The target is a TetR/AcrR family transcriptional regulator C-terminal domain-containing protein.

Target sequence: MERDLLELAHRFVAALMRPELLALRRLVIAEAERFPALGTAWYQQGFERVLAGLAGCFDRLARRGSLTVDDPALTVDDPALTANQFVGLLLWIPINRVMFCGGSYPADELSRIADGATHMFLATYRPAASTGTAATRSVLTPDGDH

Starting minibinder sequence: SDKLYEEILILLVFVYFAAIFGGPEAAEKGLELLEELIEEMKDSDDGDIDEVFEELAEIFDKLLEES

The predicted pose of the binder on its target:
Amino acid sequence: MERDLLELAHRFVAALMRPELLALRRLVIAEAERFPALGTAWYQQGFERVLAGLAGCFDRLARRGSLTVDDPALTVDDPALTANQFVGLLLWIPINRVMFCGGSYPADELSRIADGATHMFLATYRPAASTGTAATRSVLTPDGDH
Amino acid sequence: SDKLYEEILILLVFVYFAAIFGGPEAAEKGLELLEELIEEMKDSDDGDIDEVFEELAEIFDKLLEES
Repeated sequence: MERDLLELAHRFVAALMRPELLALRRLVIAEAERFPALGTAWYQQGFERVLAGLAGCFDRLARRGSLTVDDPALTVDDPALTANQFVGLLLWIPINRVMFCGGSYPADELSRIADGATHMFLATYRPAASTGTAATRSVLTPDGDH
Repeated sequence: SDKLYEEILILLVFVYFAAIFGGPEAAEKGLELLEELIEEMKDSDDGDIDEVFEELAEIFDKLLEES
């Protein structure tokens, strides 16, 4: 599970930091005030679709007991919020740096960001086999939606 | 016109993300549709259309290279 999430994070960051996608993002941002439907299309077709897919992945892992939540303030009941938070950890720094400063973001630094985001996520949502709280949580938490 | 330019940009966004989820064949089909739409627009707004088309072609060429 950790290796699969690491691989997902690395692929996700690499895909979203592609120069052609960054160029499209700049174009959409530049034109979205003039054409509000364009901004809506970017958000719905890209952002929401990616988040929904990731949220579905997290929901599936939680239903199988592969992820646990020890803190009631951090909930698997809201997989969409969880997915948003994970994407935020991955992209906040490299997106802002490239959008305001130009150029490309170094691949080794993107890898470090992906590693850090994955490790922060797993510190919160530990695999069930690694904590006794996970066993208690699984008994009290009903199977969620897929 | 501005309306047709907006439609091209919206289609670009839709096709780009469809290509990401669908792969190289979806990207090629998307480029074909955009070329047809741009060709329909050439009589209405020559300067803006040419720039959009060049950016579209570059974006889809890179997507096809990485698949």

All structures and rankings here come from computed predictions, not from binding measurements.

The first mutant, Val13Leu/Tyr16His/Phe21Val, alters helix 1 of the starting binder, which cannot be placed reliably enough on the target to assign contacts. It ranks lower than the start and is dropped. Its own placement is also uncertain, leaving the result unexplained.

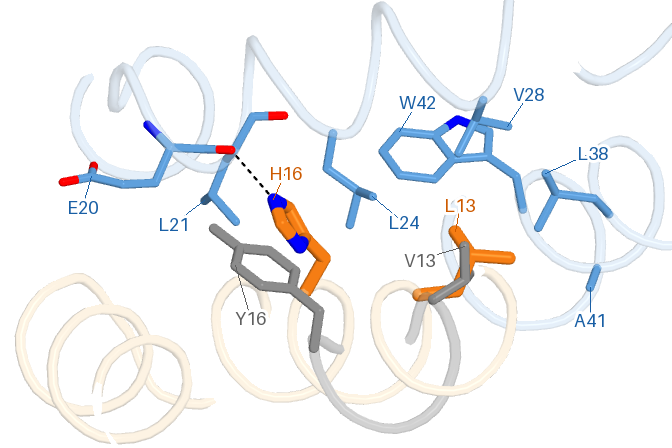
Val13Leu and Tyr16His near target Glu20, Leu21, Leu24 and Trp42, with old side chains gray, new ones orange and target residues blue. Only one of the repeated predictions is pictured each time, with dashes for its possible hydrogen bonds; some don't hold up in repeat predictions, and the text doesn't count them.

Glu6Ile/Leu9Phe/Phe17Trp removes a charge and enlarges two hydrophobic side chains in the same helix. Predicted affinity is lower than for the start. No dependable binding mode emerges, so added hydrophobic bulk seems insufficient here.

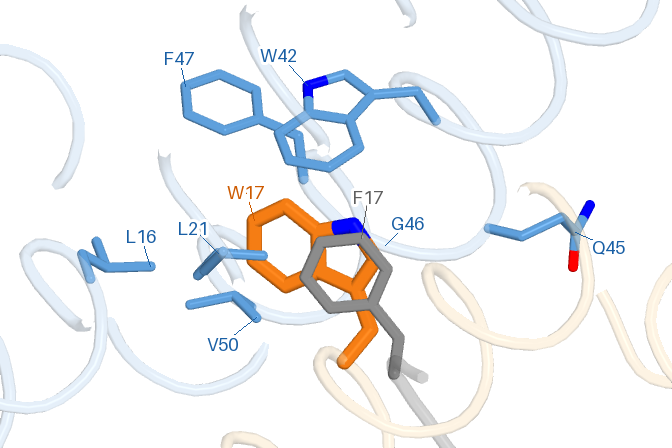
Phe17Trp near target Leu21, Trp42, Gln45 and Gly46.

Glu6Asp/Leu12Arg shortens an acidic side chain and exchanges a helix 1 leucine for a positive charge. The pair is predicted to weaken binding. Arginine may suit the leucine's surroundings poorly, but the model is too uncertain to tell.

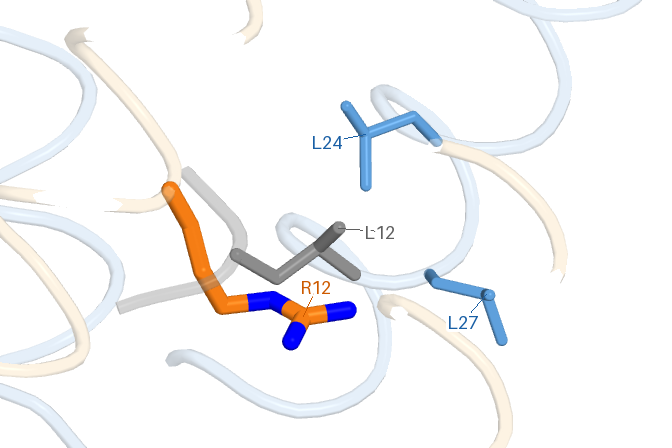
Leu12Arg beside target Leu24 and Leu27.

Tyr5Phe/Val13Ile removes a hydroxyl and adds a methyl group, again in helix 1. This mutant ranks below the start, with no trustworthy contacts to show why.

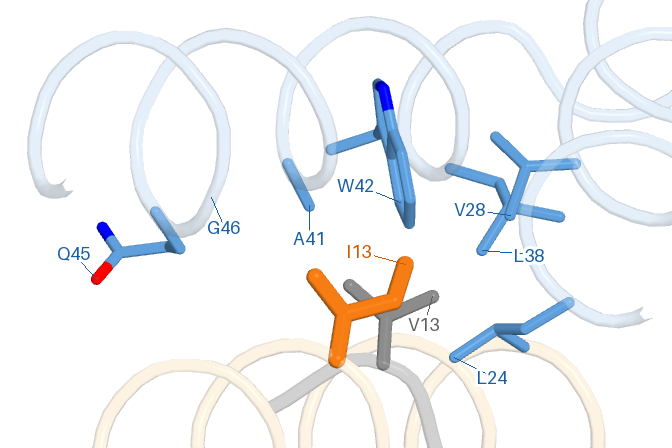
Val13Ile among target Leu24, Leu38, Ala41 and Trp42.

Leu9Phe/Phe14Trp/Phe17Ala redistributes aromatic bulk along helix 1. Predicted affinity is lower, and the starting design is retained. The binder's position remains unresolved, and no single replacement can be blamed.

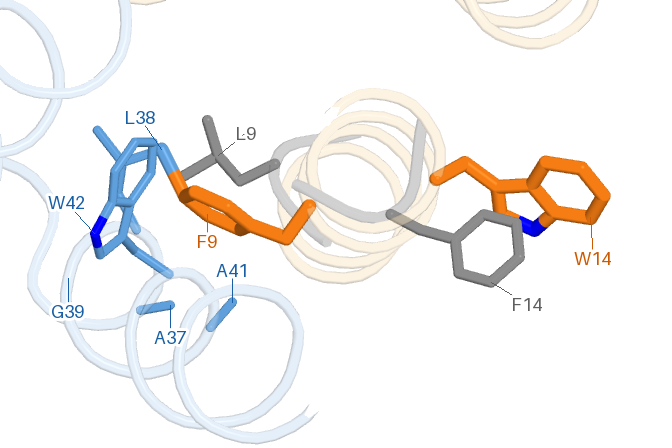
Leu9Phe and Phe14Trp near target Ala37, Leu38, Ala41 and Trp42, with the old binder superimposed on the new pose.

Ile10Met exchanges a branched helix 1 side chain for a more flexible one. The ranking is essentially unchanged and the placement still ambiguous, so the start remains the best design so far.

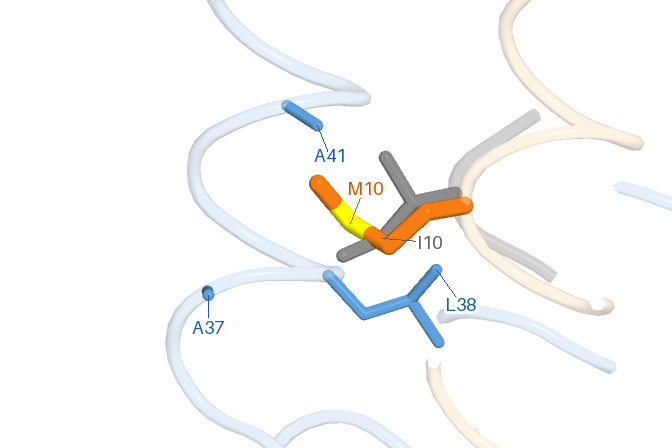
Ile10Met beside target Ala37, Leu38 and Ala41.

Lys62Met removes a positive charge from helix 3, where the lysine has no assignable partner. The replacement is predicted to strengthen binding and is carried forward. The binder now adopts a defined position, with Met62 against target Glu20. Methionine plausibly fits the nonpolar stem of that glutamate, although the uncertain starting model prevents a direct comparison.

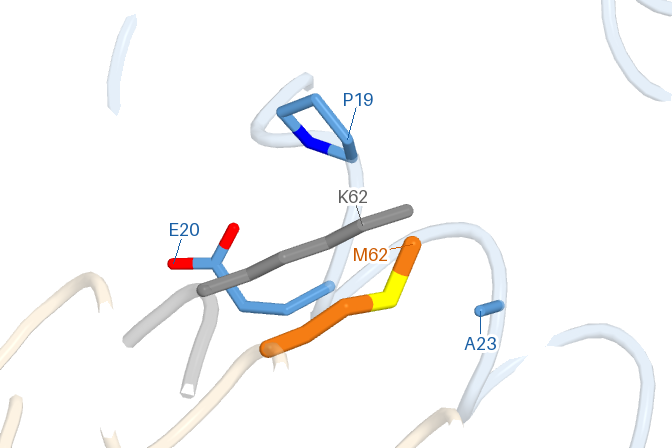
Lys62Met near target Pro19, Glu20 and Ala23, with the old binder superimposed on the new pose.

Phe14Leu/Ile49Tyr changes a helix 1 phenylalanine resting on target Gln45 and a loop isoleucine without a persistent target contact. It ranks higher than Lys62Met alone and becomes the best design so far. Leu14 keeps the packing against Gln45, while Tyr49 donates or accepts a hydrogen bond at target Arg34. That bond may account for the gain, but the replacements are not tested separately.

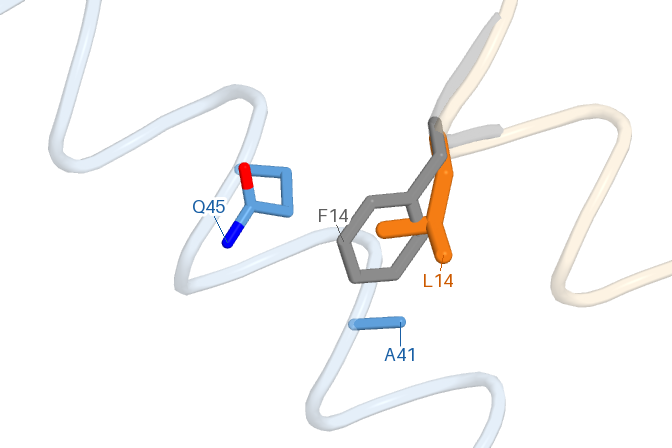
Phe14Leu beside target Ala41 and Gln45.

Tyr16Ala/Ile20Val shrinks two helix 1 residues: the tyrosine lies against target Glu20, Leu21 and Leu24, and the isoleucine grazes target Arg18. Predicted affinity is higher, and both replacements are kept. Ala16 only brushes Leu21 and Leu24, but Val20 packs against target Ala15, Arg18 and Leu21. Binder Val13, Phe21 and Leu63 also gain contacts with target Gln45, Ala15 and Glu20, respectively. Removing bulk probably lets the surrounding helical surface settle closer to the target.

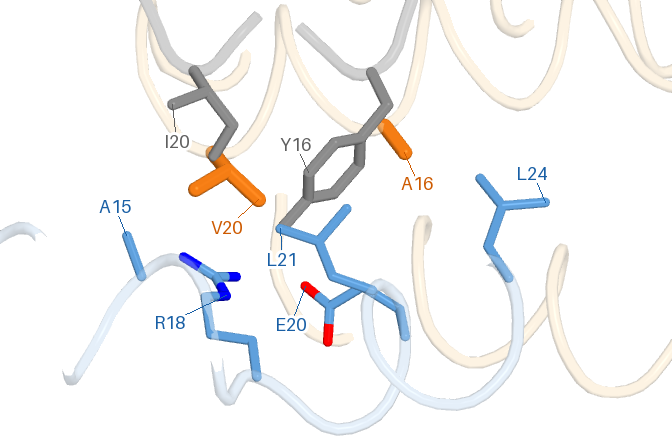
Tyr16Ala and Ile20Val with target Ala15, Arg18, Glu20, Leu21 and Leu24.

Glu58Lys/Glu66Ala replaces two acidic residues in helix 3. Glu58 has no stable target partner, whereas Glu66 forms a salt bridge with target Arg18 and sits near the like charge of target Glu20. The mutant ranks higher and is adopted. Lys58 makes no lasting contact, and Ala66 only skims Arg18 and Glu20. Relief of repulsion may outweigh the lost salt bridge, though the binder's reduced negative charge overall could also contribute.

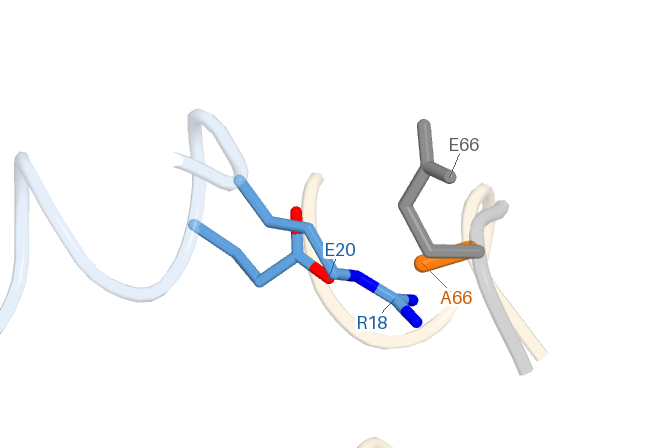
Glu66Ala beside target Arg18 and Glu20.

In Tyr5His/Glu55Arg/Ile59Ala, the original tyrosine hydrogen-bonds to target Glu31 and packs against both it and Phe35. On helix 3, Glu55 lightly touches target Ala23 and Leu27, and Ile59 rests on those two and Leu24. Predicted affinity is far lower, and the mutant is discarded. None of the new residues holds a target contact. Binder Leu9 loses target Leu27 and Glu31, and binder Val13 loses target Gln45, although binder Ile10 gains target Ala41. Removing anchors from two helices at once likely loosens the interface.

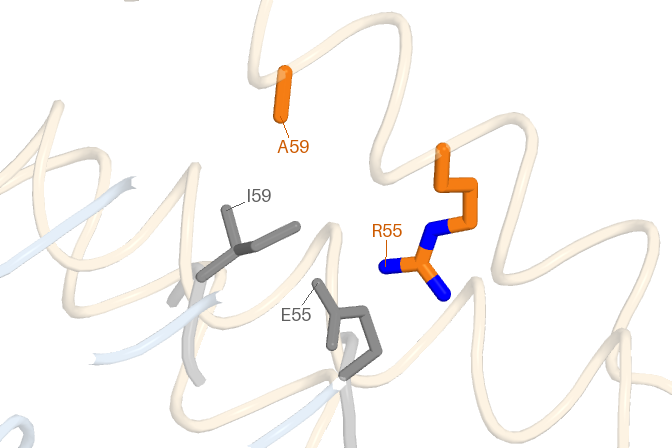
Ile59Ala and Glu55Arg, with the old binder superimposed on the new pose and no target residue near enough to draw.

Gly23Glu/Asp48Glu/Ala57Gln alters two loop positions and one in helix 3, none in steady contact with the target. The combination is predicted to strengthen binding and becomes the best design so far. Glu23 forms a salt bridge with target Arg49, while Glu48 and Gln57 remain unengaged and binder Val20 loses target Ala15. The new charge pair is the likeliest reason, although no mutant isolates it.

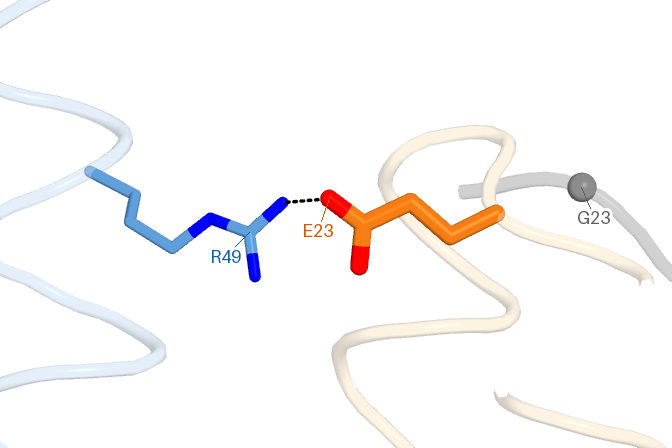
Gly23Glu beside target Arg49.

Leu9Phe/Phe17Met/Glu55Thr involves a leucine packed against target Leu27, Glu31, Phe35 and Leu38, a phenylalanine against target Leu21, Trp42, Gln45 and Gly46, and the glutamate grazing target Ala23 and Leu27. The mutant ranks far lower and is not kept. Phe9 and Met17 retain the same partners, Thr55 packs against Leu27, and binder Val20 regains target Ala15. However, binder Tyr5 and Val13 lose their packing with target Glu31 and Gln45, respectively. A ring at position 9 may displace the helix, or methionine may fill the phenylalanine's site less well.

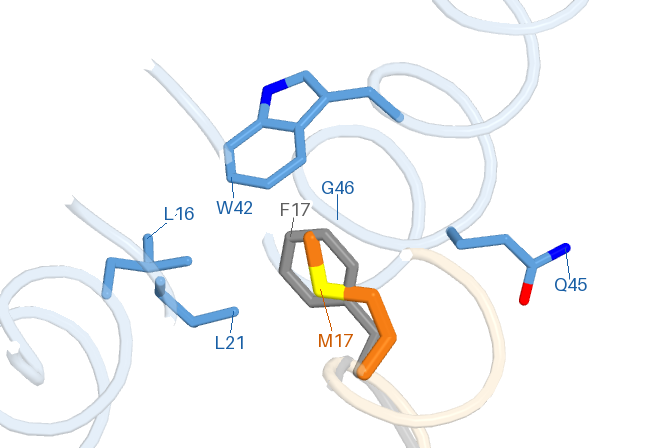
Phe17Met among target Leu21, Trp42, Gln45 and Gly46.

Ala16Leu/Ile59Met enlarges the alanine that brushes target Leu21 and Leu24 and replaces the isoleucine lying on target Ala23, Leu24 and Leu27. The pair is predicted to weaken binding and is set aside. Met59 keeps the isoleucine's partners, and Leu16 reaches target Glu20, Leu21, Leu24 and Trp42, but binder Val20 loses Leu21. As with the earlier tyrosine, bulk at position 16 may hold neighbouring residues away, though Met59 could share the responsibility.

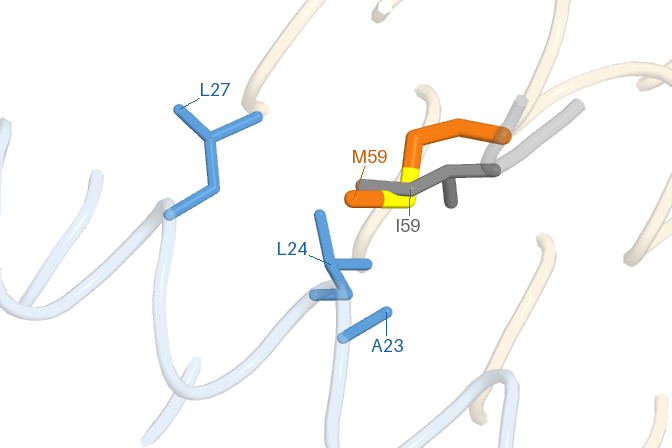
Ile59Met beside target Ala23, Leu24 and Leu27.

Phe53Ala/Glu55Arg changes a helix 3 phenylalanine with no regular target contact and the glutamate at the fringe of target Ala23 and Leu27. Predicted affinity is about the same, so neither replacement is adopted. Arg55 lies against Leu27, probably through its aliphatic stem, without evident benefit.

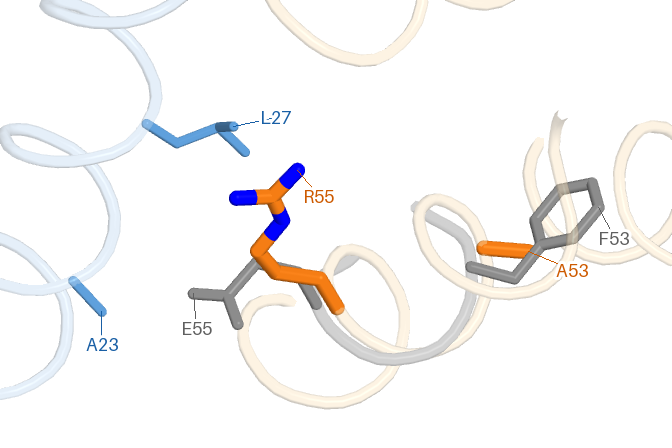
Glu55Arg and Phe53Ala with target Ala23 and Leu27.

Glu55Arg alone reverses the charge of that same peripheral residue. It ranks level with the best design so far, which stays in place. The arginine again meets target Leu27, and binder Val20 regains target Ala15. This tolerance suggests that the large loss with Tyr5His/Glu55Arg/Ile59Ala arises mainly from one or both of the other replacements.

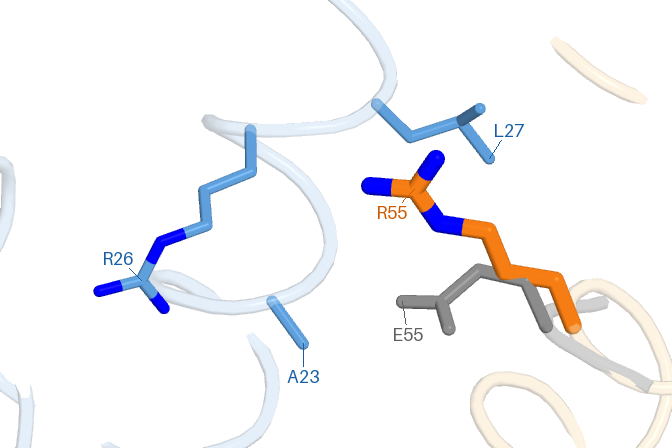
Glu55Arg near target Ala23, Arg26 and Leu27.

Leu33Arg/Glu55Arg combines that charge reversal with replacement of a helix 2 leucine that does not engage the target. The ranking hardly moves, and the mutant is not retained. Arg55 rests on target Leu27 and Arg33 finds no partner, consistent with its lying outside the interface.

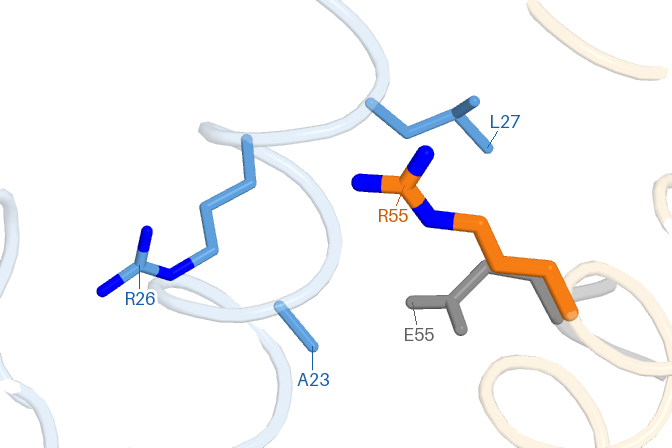
Glu55Arg in the double mutant, with target Ala23, Arg26 and Leu27.

Asp2Ser/Glu55Arg pairs the reversal with removal of a helix 1 aspartate that forms a salt bridge with target Arg34 and leans on target Phe35. Predicted affinity is similar, leaving the best design so far unchanged. Ser2 only grazes those residues, while binder Arg55 and Met62 pack against target Leu27 and Ala23, respectively. Either the salt bridge contributes little or the added packing offsets its loss.

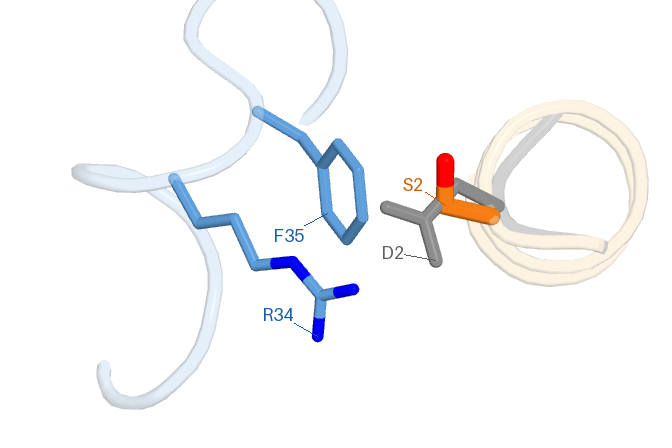
Asp2Ser beside target Arg34 and Phe35.

Asp2Ser/Gly47Glu removes the same aspartate and changes a loop glycine that lacks a stable target contact. This mutant ranks about equally and is not adopted. Ser2 retains packing against target Phe35, and Glu47 has no partner. Binder Glu48 now forms a salt bridge with target Arg34, which may compensate for the one lost.

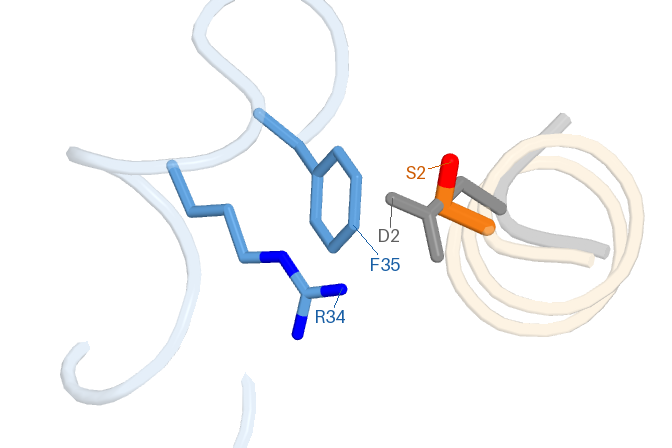
Asp2Ser in the mutant carrying Gly47Glu, with target Arg34 and Phe35.

The best design overall is Phe14Leu/Tyr16Ala/Ile20Val/Gly23Glu/Asp48Glu/Ile49Tyr/Ala57Gln/Glu58Lys/Lys62Met/Glu66Ala. It ranks far higher than the start, and its interface is predicted with confidence.

Final sequence: SDKLYEEILILLVLVAFAAVFGEPEAAEKGLELLEELIEEMKDSDDGEYDEVFEELQKIFDMLLEAS

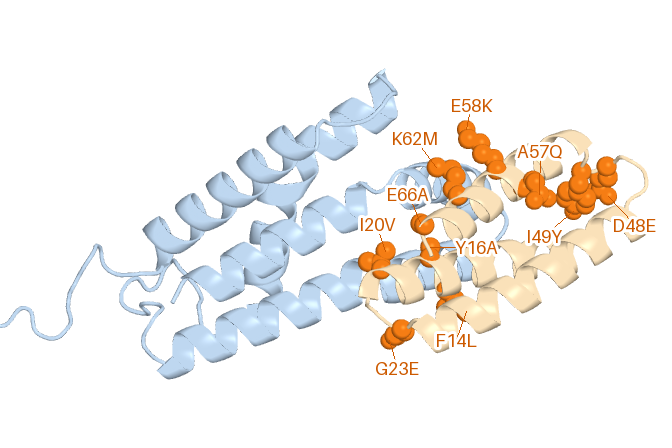
The final complex, with the target pale blue, the binder pale orange and side chains that differ from the start shown as orange spheres.

The predictions favor a largely hydrophobic face on binder helix 1. Tyr5 supplies a ring and a hydrogen bond at target Glu31 and Phe35, with binder Glu6 also against Phe35. Aliphatic Leu9, Ile10, Leu12, Val13 and Leu14 cover the target surface around Leu24, Leu27, Leu38, Ala41 and Gln45. Aromatic Phe17 meets target Leu21 and Trp42, and Phe21 meets target Arg49 and Val50. Small side chains at binder positions 16 and 20 appear to let this face seat closely. On helix 3, the models favor nonpolar Ile59 against target Ala23, Leu24 and Leu27, with Met62 and Leu63 at target Glu20. Only Met62 has its predicted benefit shown in isolation.

At the edges, the favored design places acidic residues opposite target Arg49 and Arg34, and a neutral one at binder position 66 near target Glu20. The partner for Arg34 seems flexible: binder Asp2 is replaceable, and the Tyr49 hydrogen bond is absent from the final contacts. Binder positions 33, 47, 53 and 55 tolerate the changes in the evenly ranked mutants. The predictions disfavor combinations that restore bulk at position 16, shrink Tyr5 and Ile59, or put phenylalanine at position 9 while replacing Phe17.